A lysine is the most distinctive residue of this site: it is the only one there, it stands on a helix beside a greasy patch, and it has several acidic neighbours. It belongs to the ABM domain-containing protein of an unclassified Chloroflexota bacterium. The binder was a nanobody, whose three variable loops (CDR1 to CDR3) met the target. All structures and binding outcomes here were computed, not measured, and would need experiments to confirm them.

Target sequence: MIVVAAKLKAVEGKGDELEKEFRKLAPKVLKDPGAIIYVVHRKVDAPNEFLVYEKYESGEALKFHGSTEHFREFSKAIATLLDGRPEVGIYNELT

Starting nanobody sequence: QVQLVESGGGLVQAGASLRLSCAASGSISDSDILSLGWYRQAPGKQRELVAAINSLYGGINYADSVKGRFTISRDRAKNMVYLQMNSLKPEDTAVYYCNFLLLKDDYVESSWGQGTQVTVSS

Folding the sequences together gives this model.
């Protein structure tokens, strides 16, 4: 299985708006074929910082997720909310 | 199968600039490329990330030691990735490796080049 761990940082004062966009997105991602986990975390001591943990059955499932209208809409909505570029790690699940 | 070939390494003085290039050959769809970037390994040290471009969320990662001095870029049409290295220091001396992370059916495959030597003299 393929895991994505992404760290996103909101511009000062935009953390709540970024959270709102994630709360709209996450249920839709979980309906994508082969999307197993999509969980968004807000950092306790840095409320503009977010961690997204994602798991997909296959490369095709990840490609499908990336091509959805709801993900494209999300990407547009958050473009002005982000402070810098997200940090993205990609992992093969071992256990 | 993807093959990666680095170029642009060499011997330079401290403060100089170099531009590394990585050419990917073989059958590659842009949609299969999850990440591409540069790693380096100095003698007696572990291989470390220098810079990487990730396709998801548009992320770019830099090592703290190179921020503000190095810039990664890509040419999607040519399947090329570049590393512009400015204000080079002796501690930047290493073998630099190109790396692509490629989607396969049920896993991610890491492809590496053979490396190009960068030597920065004081």
């Amino acid at each position: 299985m393929i895991v994505v761990a992404a760290k996103l940082k909101a511009v000062e004062g935009k953390g709540d708006e970024l959270e709102k966009e994630f709360r709209k997105l996450a249920p839709k991602v979980l309906k994508d074929p082969g999307a197993i986990i999509y969980v968004v975390h807000r950092k306790v001591d840095a409320p503009n910082e977010f961690l997204v943990y994602e798991k997909y059955e296959s490369g095709e499932a990840l490609k499908f997720h990336g091509s959805t209208e709801h993900f494209r809409e999300f990407s547009k909505a958050i473009a002005t909310l982000l402070d810098g570029r997200p940090e993205v790690g990609i992992y093969n699940e071992l256990t | 199968q993807v093959q990666l070939v680095e170029s642009g390494g060499g011997l330079v003085q401290a403060g100089a600039s170099l531009r590394l290039s990585c050419a990917a050959s073989g059958s590659i769809s842009d949609s299969d490329i999850l990440s591409l970037g540069w790693y380096r390994q100095a003698p007696g040290k572990q291989r470390e990330l220098v810079a990487a471009i990730n396709s998801l969320y548009g992320g770019i990662n830099y090592a703290d030691s190179v921020k503000g001095r190095f810039t990664i870029s890509r040419d999607r049409a040519k399947n090329m990735v570049y590393l512009q290295m400015n204000s080079l220091k002796p501690e930047d001396t290493a073998v630099y490796y190109c790396n692509f992370l490629l989607l396969k059916d049920d896993y991610v495959e890491s492809s590496w080049g053979q490396g190009t030597q960068v030597t920065v003299s004081s």

Numbering ran sequentially along each chain. The lysine was target Lys63, and binder Asp32 in CDR1 formed a salt bridge with it. Binder Tyr57 in CDR2 lay among target Ala6, Glu54, Phe71, Phe74, Pro86 and Val88, and hydrogen-bonded to Tyr38 and Glu54. In each trial the parent was the best design so far, and a variant replaced it only if it was predicted to bind better.

### Trial 1: D105T

The mutation D105T fell in CDR3, where binder Asp105 made a backbone-to-backbone hydrogen bond with target Gly59. D105T vs. the parent (predicted binding): a tie. The parent was kept. Thr105 made the same bond, probably because a contact between backbones depends little on the side chain.

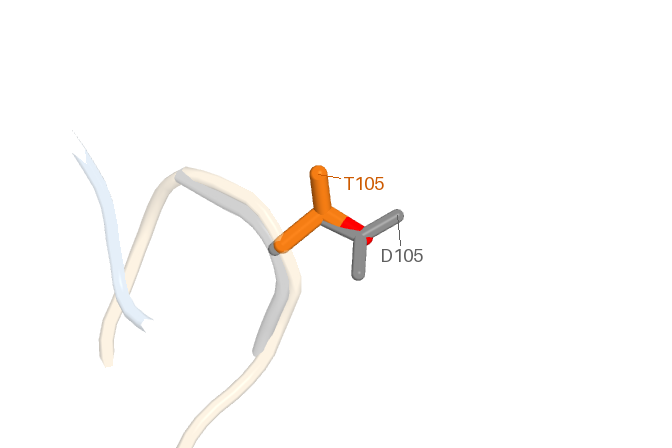
Close-up of D105T, with the old side chain in gray and the new one in orange; no target residue, which would be blue, is close enough to be drawn. Each close-up shows one of several predicted models, with close polar atoms joined by dashes; the discussion ignores those that don't recur across predictions.

### Trial 2: L56F

In CDR2, binder Leu56 rested against target Val4, and L56F put a larger aromatic ring there. The mutation was predicted to make the nanobody bind the target no differently, so the parent stayed. Phe56 moved its packing to target Leu62 and Val88, while binder Tyr57 lost its contact with Val88. One greasy contact seems to have been exchanged for another.

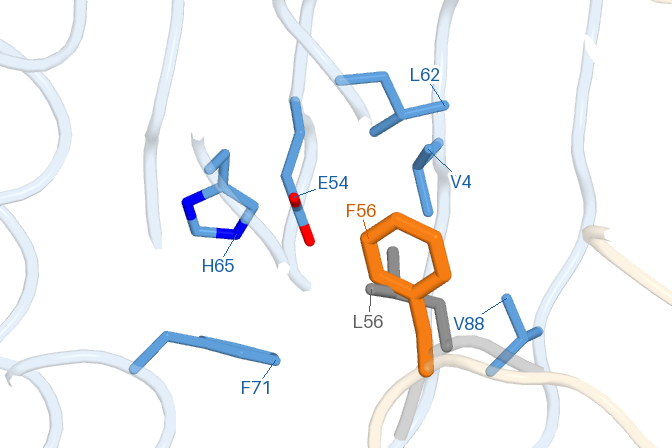
Close-up of L56F with target residues Val4, Glu54, Leu62, His65, Phe71 and Val88.

### Trial 3: G59R

Binder Gly59 in CDR2 lay lightly against target Arg85, Pro86 and Val88. The mutation G59R gave this position a long, positively charged side chain. Bearing it, the binder was predicted to bind the target far less strongly, and the parent was retained. The model of the variant was too uncertain to yield contacts. Bulk and positive charge beside target Arg85 are the likely problem.

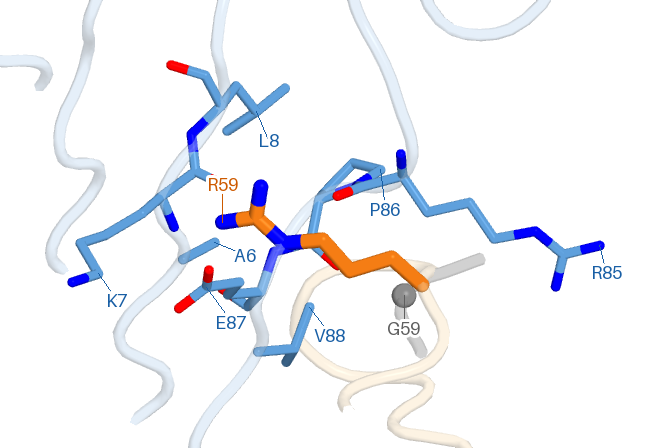
Close-up of G59R, the variant laid onto the earlier design's pose, with target residues Ala6, Lys7, Leu8, Arg85, Pro86, Glu87 and Val88.

### Trial 4: D105I

The mutation D105I returned to binder Asp105 and its backbone bond with target Gly59, this time with a greasy, branched side chain. It was predicted to be binding-neutral, and the parent was unchanged. Ile105 kept the backbone bond, which again suggests that the side chain mattered little.

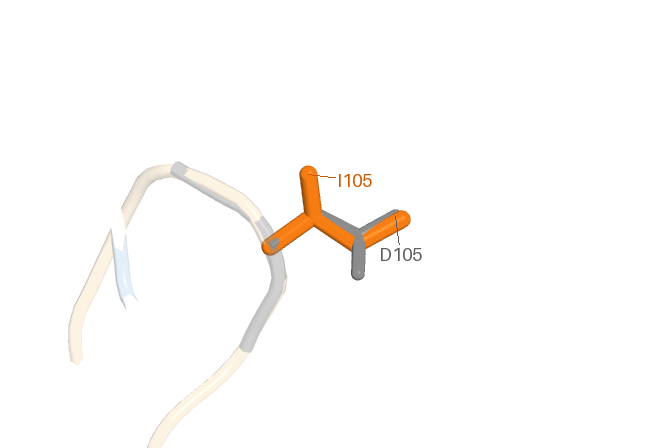
Close-up of D105I; no target residue is close enough to be drawn.

### Trial 5: Y57G and Y107F

Two mutations were made together. Y57G removed the side chain of binder Tyr57, with its broad packing and its hydrogen bonds to target Tyr38 and Glu54. Y107F removed a hydroxyl from CDR3, where binder Tyr107 lay lightly against target Ile2 and Asn92. The pair seemed, by prediction, to diminish affinity greatly, and the parent was kept. No reliable contacts could be read for the variant. Loss of the larger set of contacts, at position 57, is the likelier cause, but the trial did not separate the two.

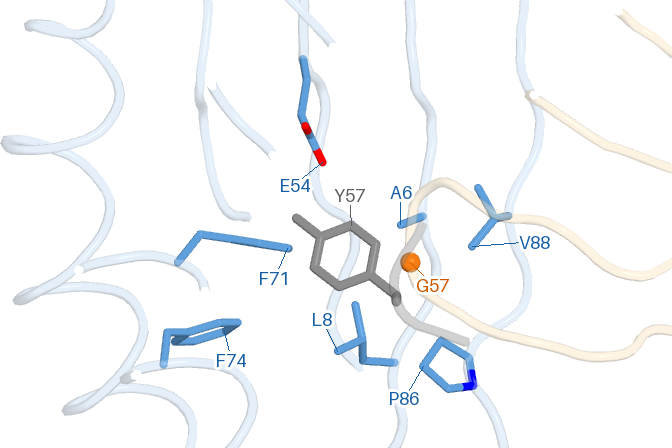
Close-up of Y57G, the variant laid onto the earlier design's pose, with target residues Ala6, Leu8, Glu54, Phe71, Phe74, Pro86 and Val88.

### Trial 6: N54L

Binder Asn54 in CDR2 packed against target Val88, and its side chain hydrogen-bonded to that residue's backbone. The mutation N54L exchanged a polar side chain for a greasy one. N54L vs. the parent (predicted binding): a tie, with the parent retained. Leu54 still packed against Val88 but lost the hydrogen bond. A better hydrophobic match may have offset that loss.

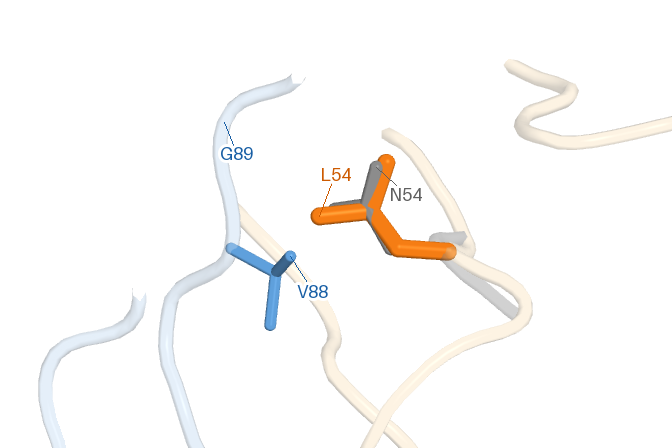
Close-up of N54L with target residues Val88 and Gly89.

### Trial 7: L103F

In CDR3, binder Leu103 packed against target Gly59 and Lys63. The mutation L103F was predicted to make the nanobody bind the target no differently, and the parent stayed. Phe103 kept both contacts and added target Leu62, but binder Asp105 now sat near target Glu60, which has the same charge. That repulsion may have cancelled the extra packing.

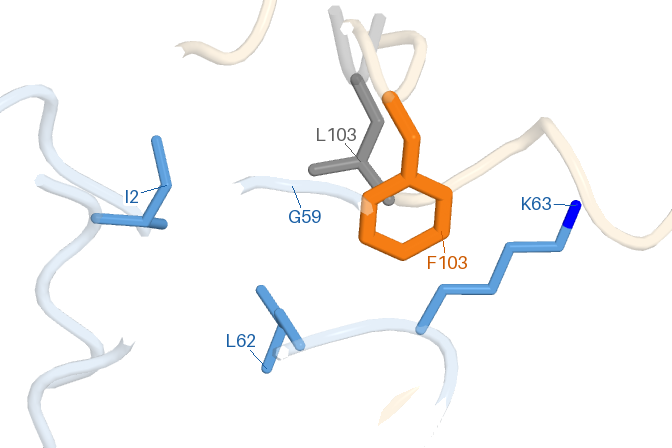
Close-up of L103F with target residues Ile2, Gly59, Leu62 and Lys63.

### Trial 8: D105P

The mutation D105P placed a rigid proline where binder Asp105 bonded, backbone to backbone, with target Gly59. Bearing it, the binder was predicted to bind the target with unchanged strength, and the parent was kept. Pro105 retained the bond, so this stretch of loop apparently tolerated the stiffer residue.

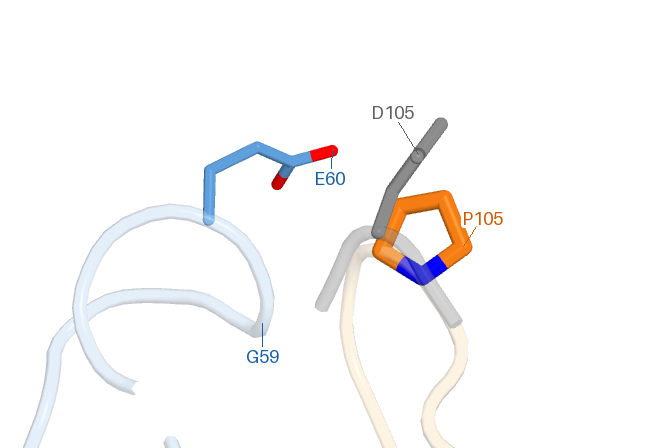
Close-up of D105P with target residues Gly59 and Glu60.

### Trial 9: Y57Q and Y107D

Y57Q replaced the ring of binder Tyr57, with all the contacts described above, by a polar chain. Y107D put an acid at the lightly engaged position near target Ile2 and Asn92. Together the mutations were predicted to be a large loss for binding, and the parent remained. No contacts could be assigned with confidence. Glutamine can hydrogen-bond but has no aromatic ring to set among the target's greasy residues, a plausible reason, though Y107D may have contributed.

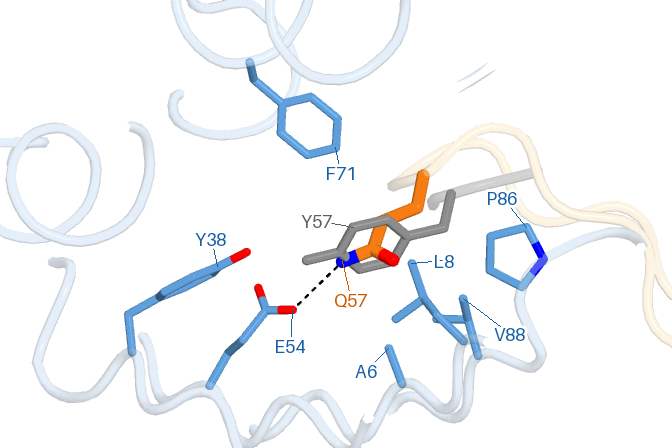
Close-up of Y57Q with target residues Ala6, Leu8, Tyr38, Glu54, Phe71, Pro86 and Val88.

### Trial 10: S31Y and Y57I

S31Y enlarged a CDR1 residue that lay lightly against target Lys63, and Y57I replaced binder Tyr57 with a greasy side chain lacking both ring and hydroxyl. The pair seemed, by prediction, to diminish affinity, and the parent was retained. The variant's pose was again unclear. Isoleucine cannot make tyrosine's side-chain hydrogen bonds, which may explain the loss, but the share due to S31Y is unknown.

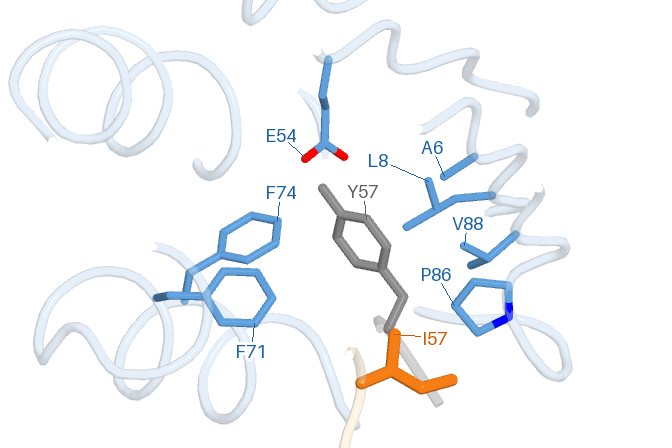
Close-up of Y57I with target residues Ala6, Leu8, Glu54, Phe71, Phe74, Pro86 and Val88.

### Trial 11: N54F

The mutation N54F returned to binder Asn54, which packed against target Val88 and hydrogen-bonded to its backbone. N54F vs. the parent (predicted binding): advantage to the variant, which became the new parent. Phe54 packed against both Val88 and Ile90, and binder Leu101 also gained Ile90, while binder Tyr57 lost Val88. The larger ring probably covered more of this greasy strand than leucine had.

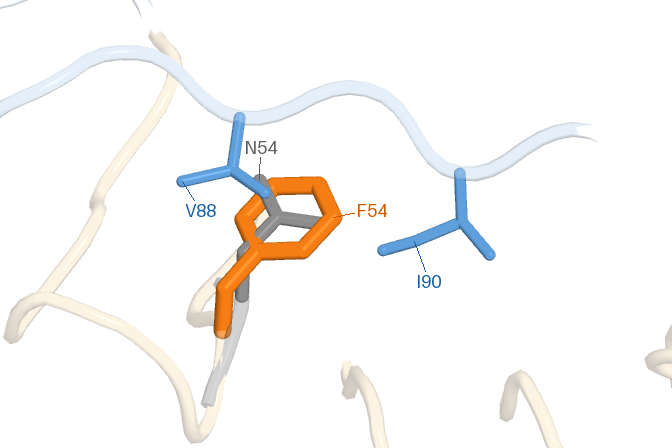
Close-up of N54F with target residues Val88 and Ile90.

### Trial 12: N61D

Binder Asn61 in CDR2 packed against target Glu87, and its side chain hydrogen-bonded to the backbone of Val88. The mutation N61D changed little in size but added a negative charge. It was predicted to make the nanobody bind the target far worse, so the parent with Phe54 was kept. No dependable contacts were available for the variant. Repulsion between the new acid and Glu87 is the simplest explanation.

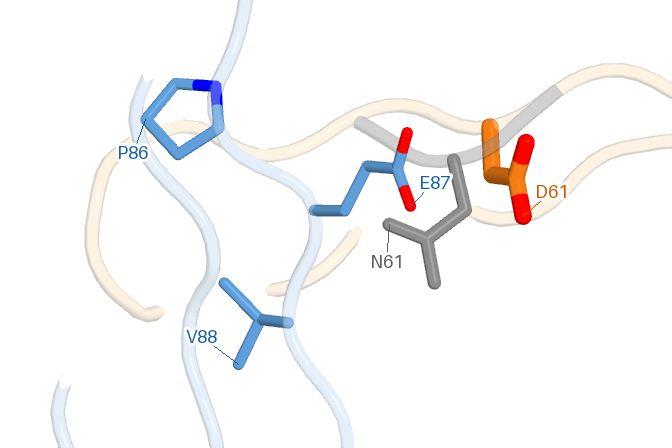
Close-up of N61D with target residues Pro86, Glu87 and Val88.

### Trial 13: L103Y and Y107K

L103Y put an aromatic ring where binder Leu103 packed against target Gly59 and Lys63, and Y107K placed a positive charge near target Ile2 and Asn92. Bearing both substitutions, the binder was predicted to bind the target more strongly, and both were carried forward. Tyr103 added target Leu62, and Lys107 stayed only lightly engaged. Elsewhere, binder Leu56 gained Phe71 and Asp105 formed its backbone bond with Glu60 instead, while Leu34 and Val108 lost some packing. The wider reach of Tyr103 may have helped, but the two mutations were not separated.

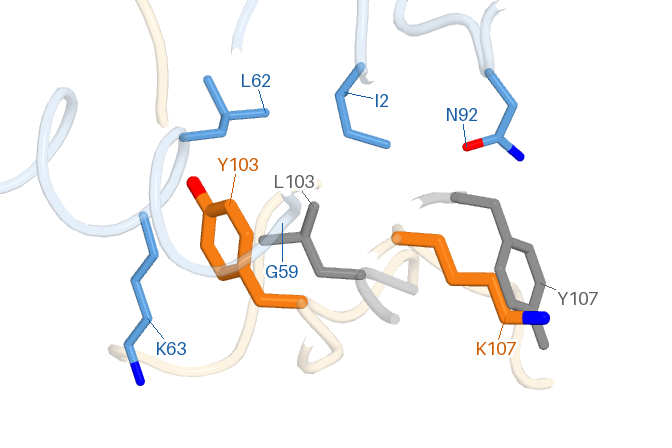
Close-up of L103Y and Y107K with target residues Ile2, Gly59, Leu62, Lys63 and Asn92.

### Trial 14: L56V

Binder Leu56 now packed against target Val4 and Phe71. The mutation L56V shortened it while keeping it greasy. It was predicted to be a large loss for binding, and the parent was unchanged. The variant's contacts could not be modelled with confidence. Valine was probably too short to fill the space, whereas the larger phenylalanine had been tolerated in an earlier parent.

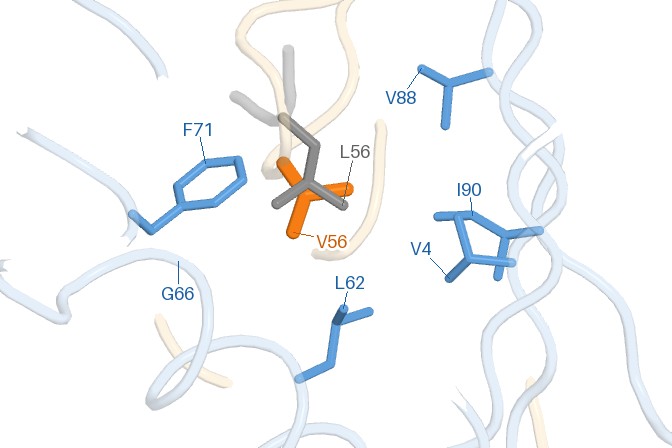
Close-up of L56V with target residues Val4, Leu62, Gly66, Phe71, Val88 and Ile90.

### Trial 15: Y103D

The mutation Y103D replaced the ring that packed against target Gly59, Leu62 and Lys63 with a small acid. It seemed, by prediction, to diminish affinity greatly, and the parent was retained. Asp103 touched only Gly59, and binder Asp105 lost its backbone bond with Glu60. New packing by binder Ser31 and Val108 did not make up for this. The lost aromatic surface is the likely reason.

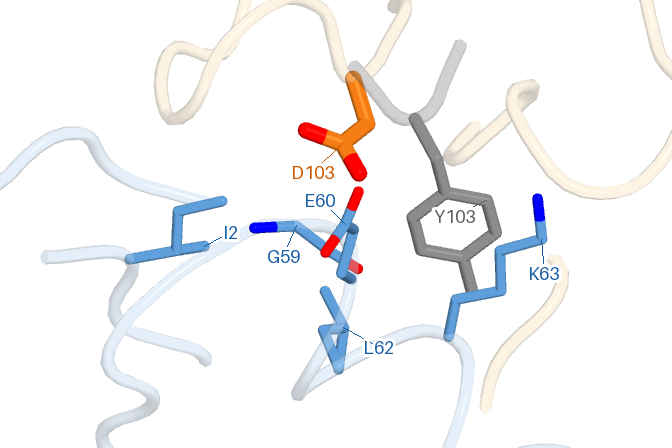
Close-up of Y103D with target residues Ile2, Gly59, Glu60, Leu62 and Lys63.

### Trial 16: N61D and Y103N

N61D again put an acid beside target Glu87, and Y103N replaced the ring over Gly59, Leu62 and Lys63 with a small polar group. N61D with Y103N vs. the parent (predicted binding): a large advantage to the parent, which stayed. No contacts could be trusted. N61D alone had been predicted to do similar harm, so the effect of Y103N remained unresolved.

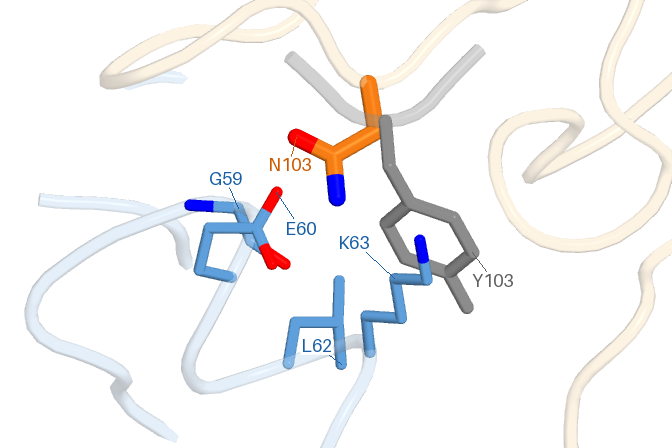
Close-up of Y103N with target residues Gly59, Glu60, Leu62 and Lys63.

### Trial 17: G59R and D105S

G59R again put a long, charged side chain at binder Gly59, close to target Pro86 and Val88, and D105S changed the residue whose backbone bonded with Glu60. The pair was predicted to make the nanobody bind the target far worse, and the parent was kept. The variant gave no reliable pose. G59R is the likelier cause, given its earlier result alone, though D105S was never tested separately.

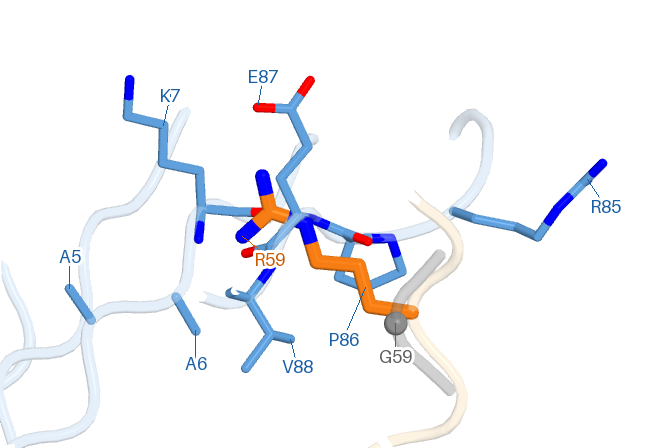
Close-up of G59R, the variant laid onto the earlier design's pose, with target residues Ala5, Ala6, Lys7, Arg85, Pro86, Glu87 and Val88.

### Trial 18: G58S

Binder Gly58 in CDR2 lay lightly against target Arg85 and Pro86. Bearing the G58S substitution, the binder was predicted to bind the target more strongly, and it became the new parent. The backbone of Ser58, not its side chain, hydrogen-bonded to Arg85. Serine is less flexible than glycine, which may have helped steady the loop.

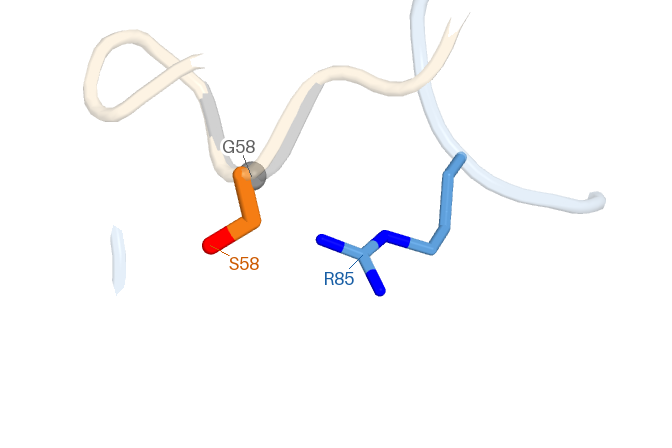
Close-up of G58S with target residue Arg85.

### Trial 19: D30S and D105T

D30S changed a CDR1 residue with no lasting target contact. D105T removed the charge of binder Asp105, which sat near target Glu60 and bonded with its backbone. Together they were predicted to be binding-neutral, and the parent was kept. Thr105 held the backbone bond, and binder Val108 regained Ile2. Relief of the like charges brought no predicted gain, and the contacts do not explain why.

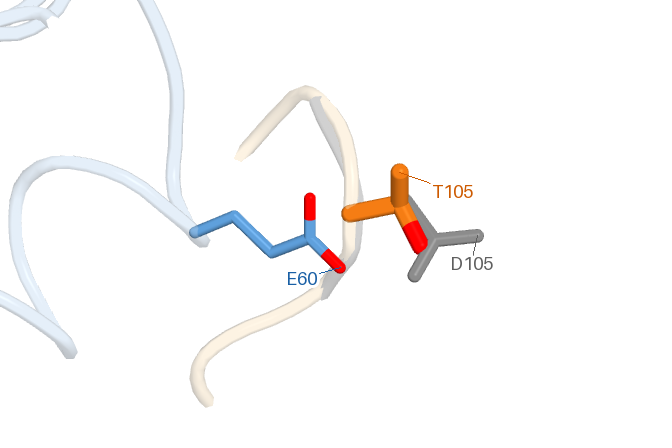
Close-up of D105T with target residue Glu60.

### Final design

The best design was the parent from trial 18, carrying N54F, L103Y, Y107K and G58S. Together these seemed, by prediction, to enhance affinity greatly over the starting nanobody.

Final nanobody sequence: QVQLVESGGGLVQAGASLRLSCAASGSISDSDILSLGWYRQAPGKQRELVAAIFSLYSGINYADSVKGRFTISRDRAKNMVYLQMNSLKPEDTAVYYCNFLLYKDDKVESSWGQGTQVTVSS

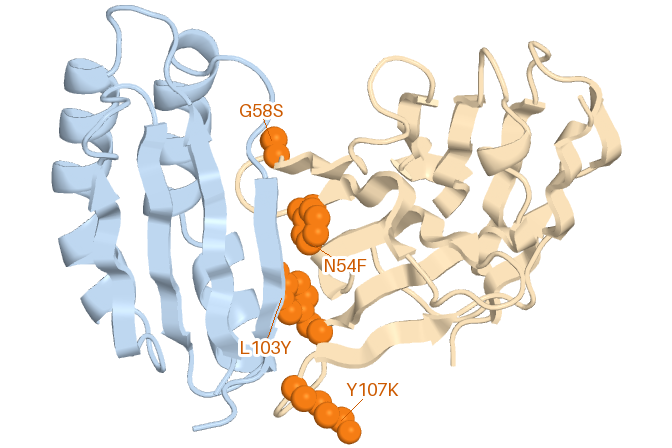
The whole final complex, with the target in pale blue, the binder in pale orange, and the side chains that differ from the start as orange spheres.

### What this target wants from a binder

The predictions favored a CDR2 rich in greasy and aromatic side chains. Tyrosine at 57 sat among Ala6, Phe71, Phe74 and Pro86 while bonding to Tyr38 and Glu54; every replacement tried was predicted to hurt, though always alongside a second mutation. Position 54 favored phenylalanine, against Val88 and Ile90. Position 56 suited leucine, accepted phenylalanine in the first parent, and disfavored the shorter valine.

Near Arg85 to Val88, the predictions favored serine at 58, a bare glycine at 59 and a neutral asparagine at 61. Arginine at 59 and an acid at 61, beside Glu87, were best avoided.

In CDR3, position 103 favored a broad side chain over Leu62 and Lys63, and aspartate there was predicted to be costly. Tyrosine's benefit remained tied to lysine at 107. Position 105 worked through its backbone and tolerated varied side chains. Asp32, paired with Lys63, was never varied; keeping it is sensible on charge alone.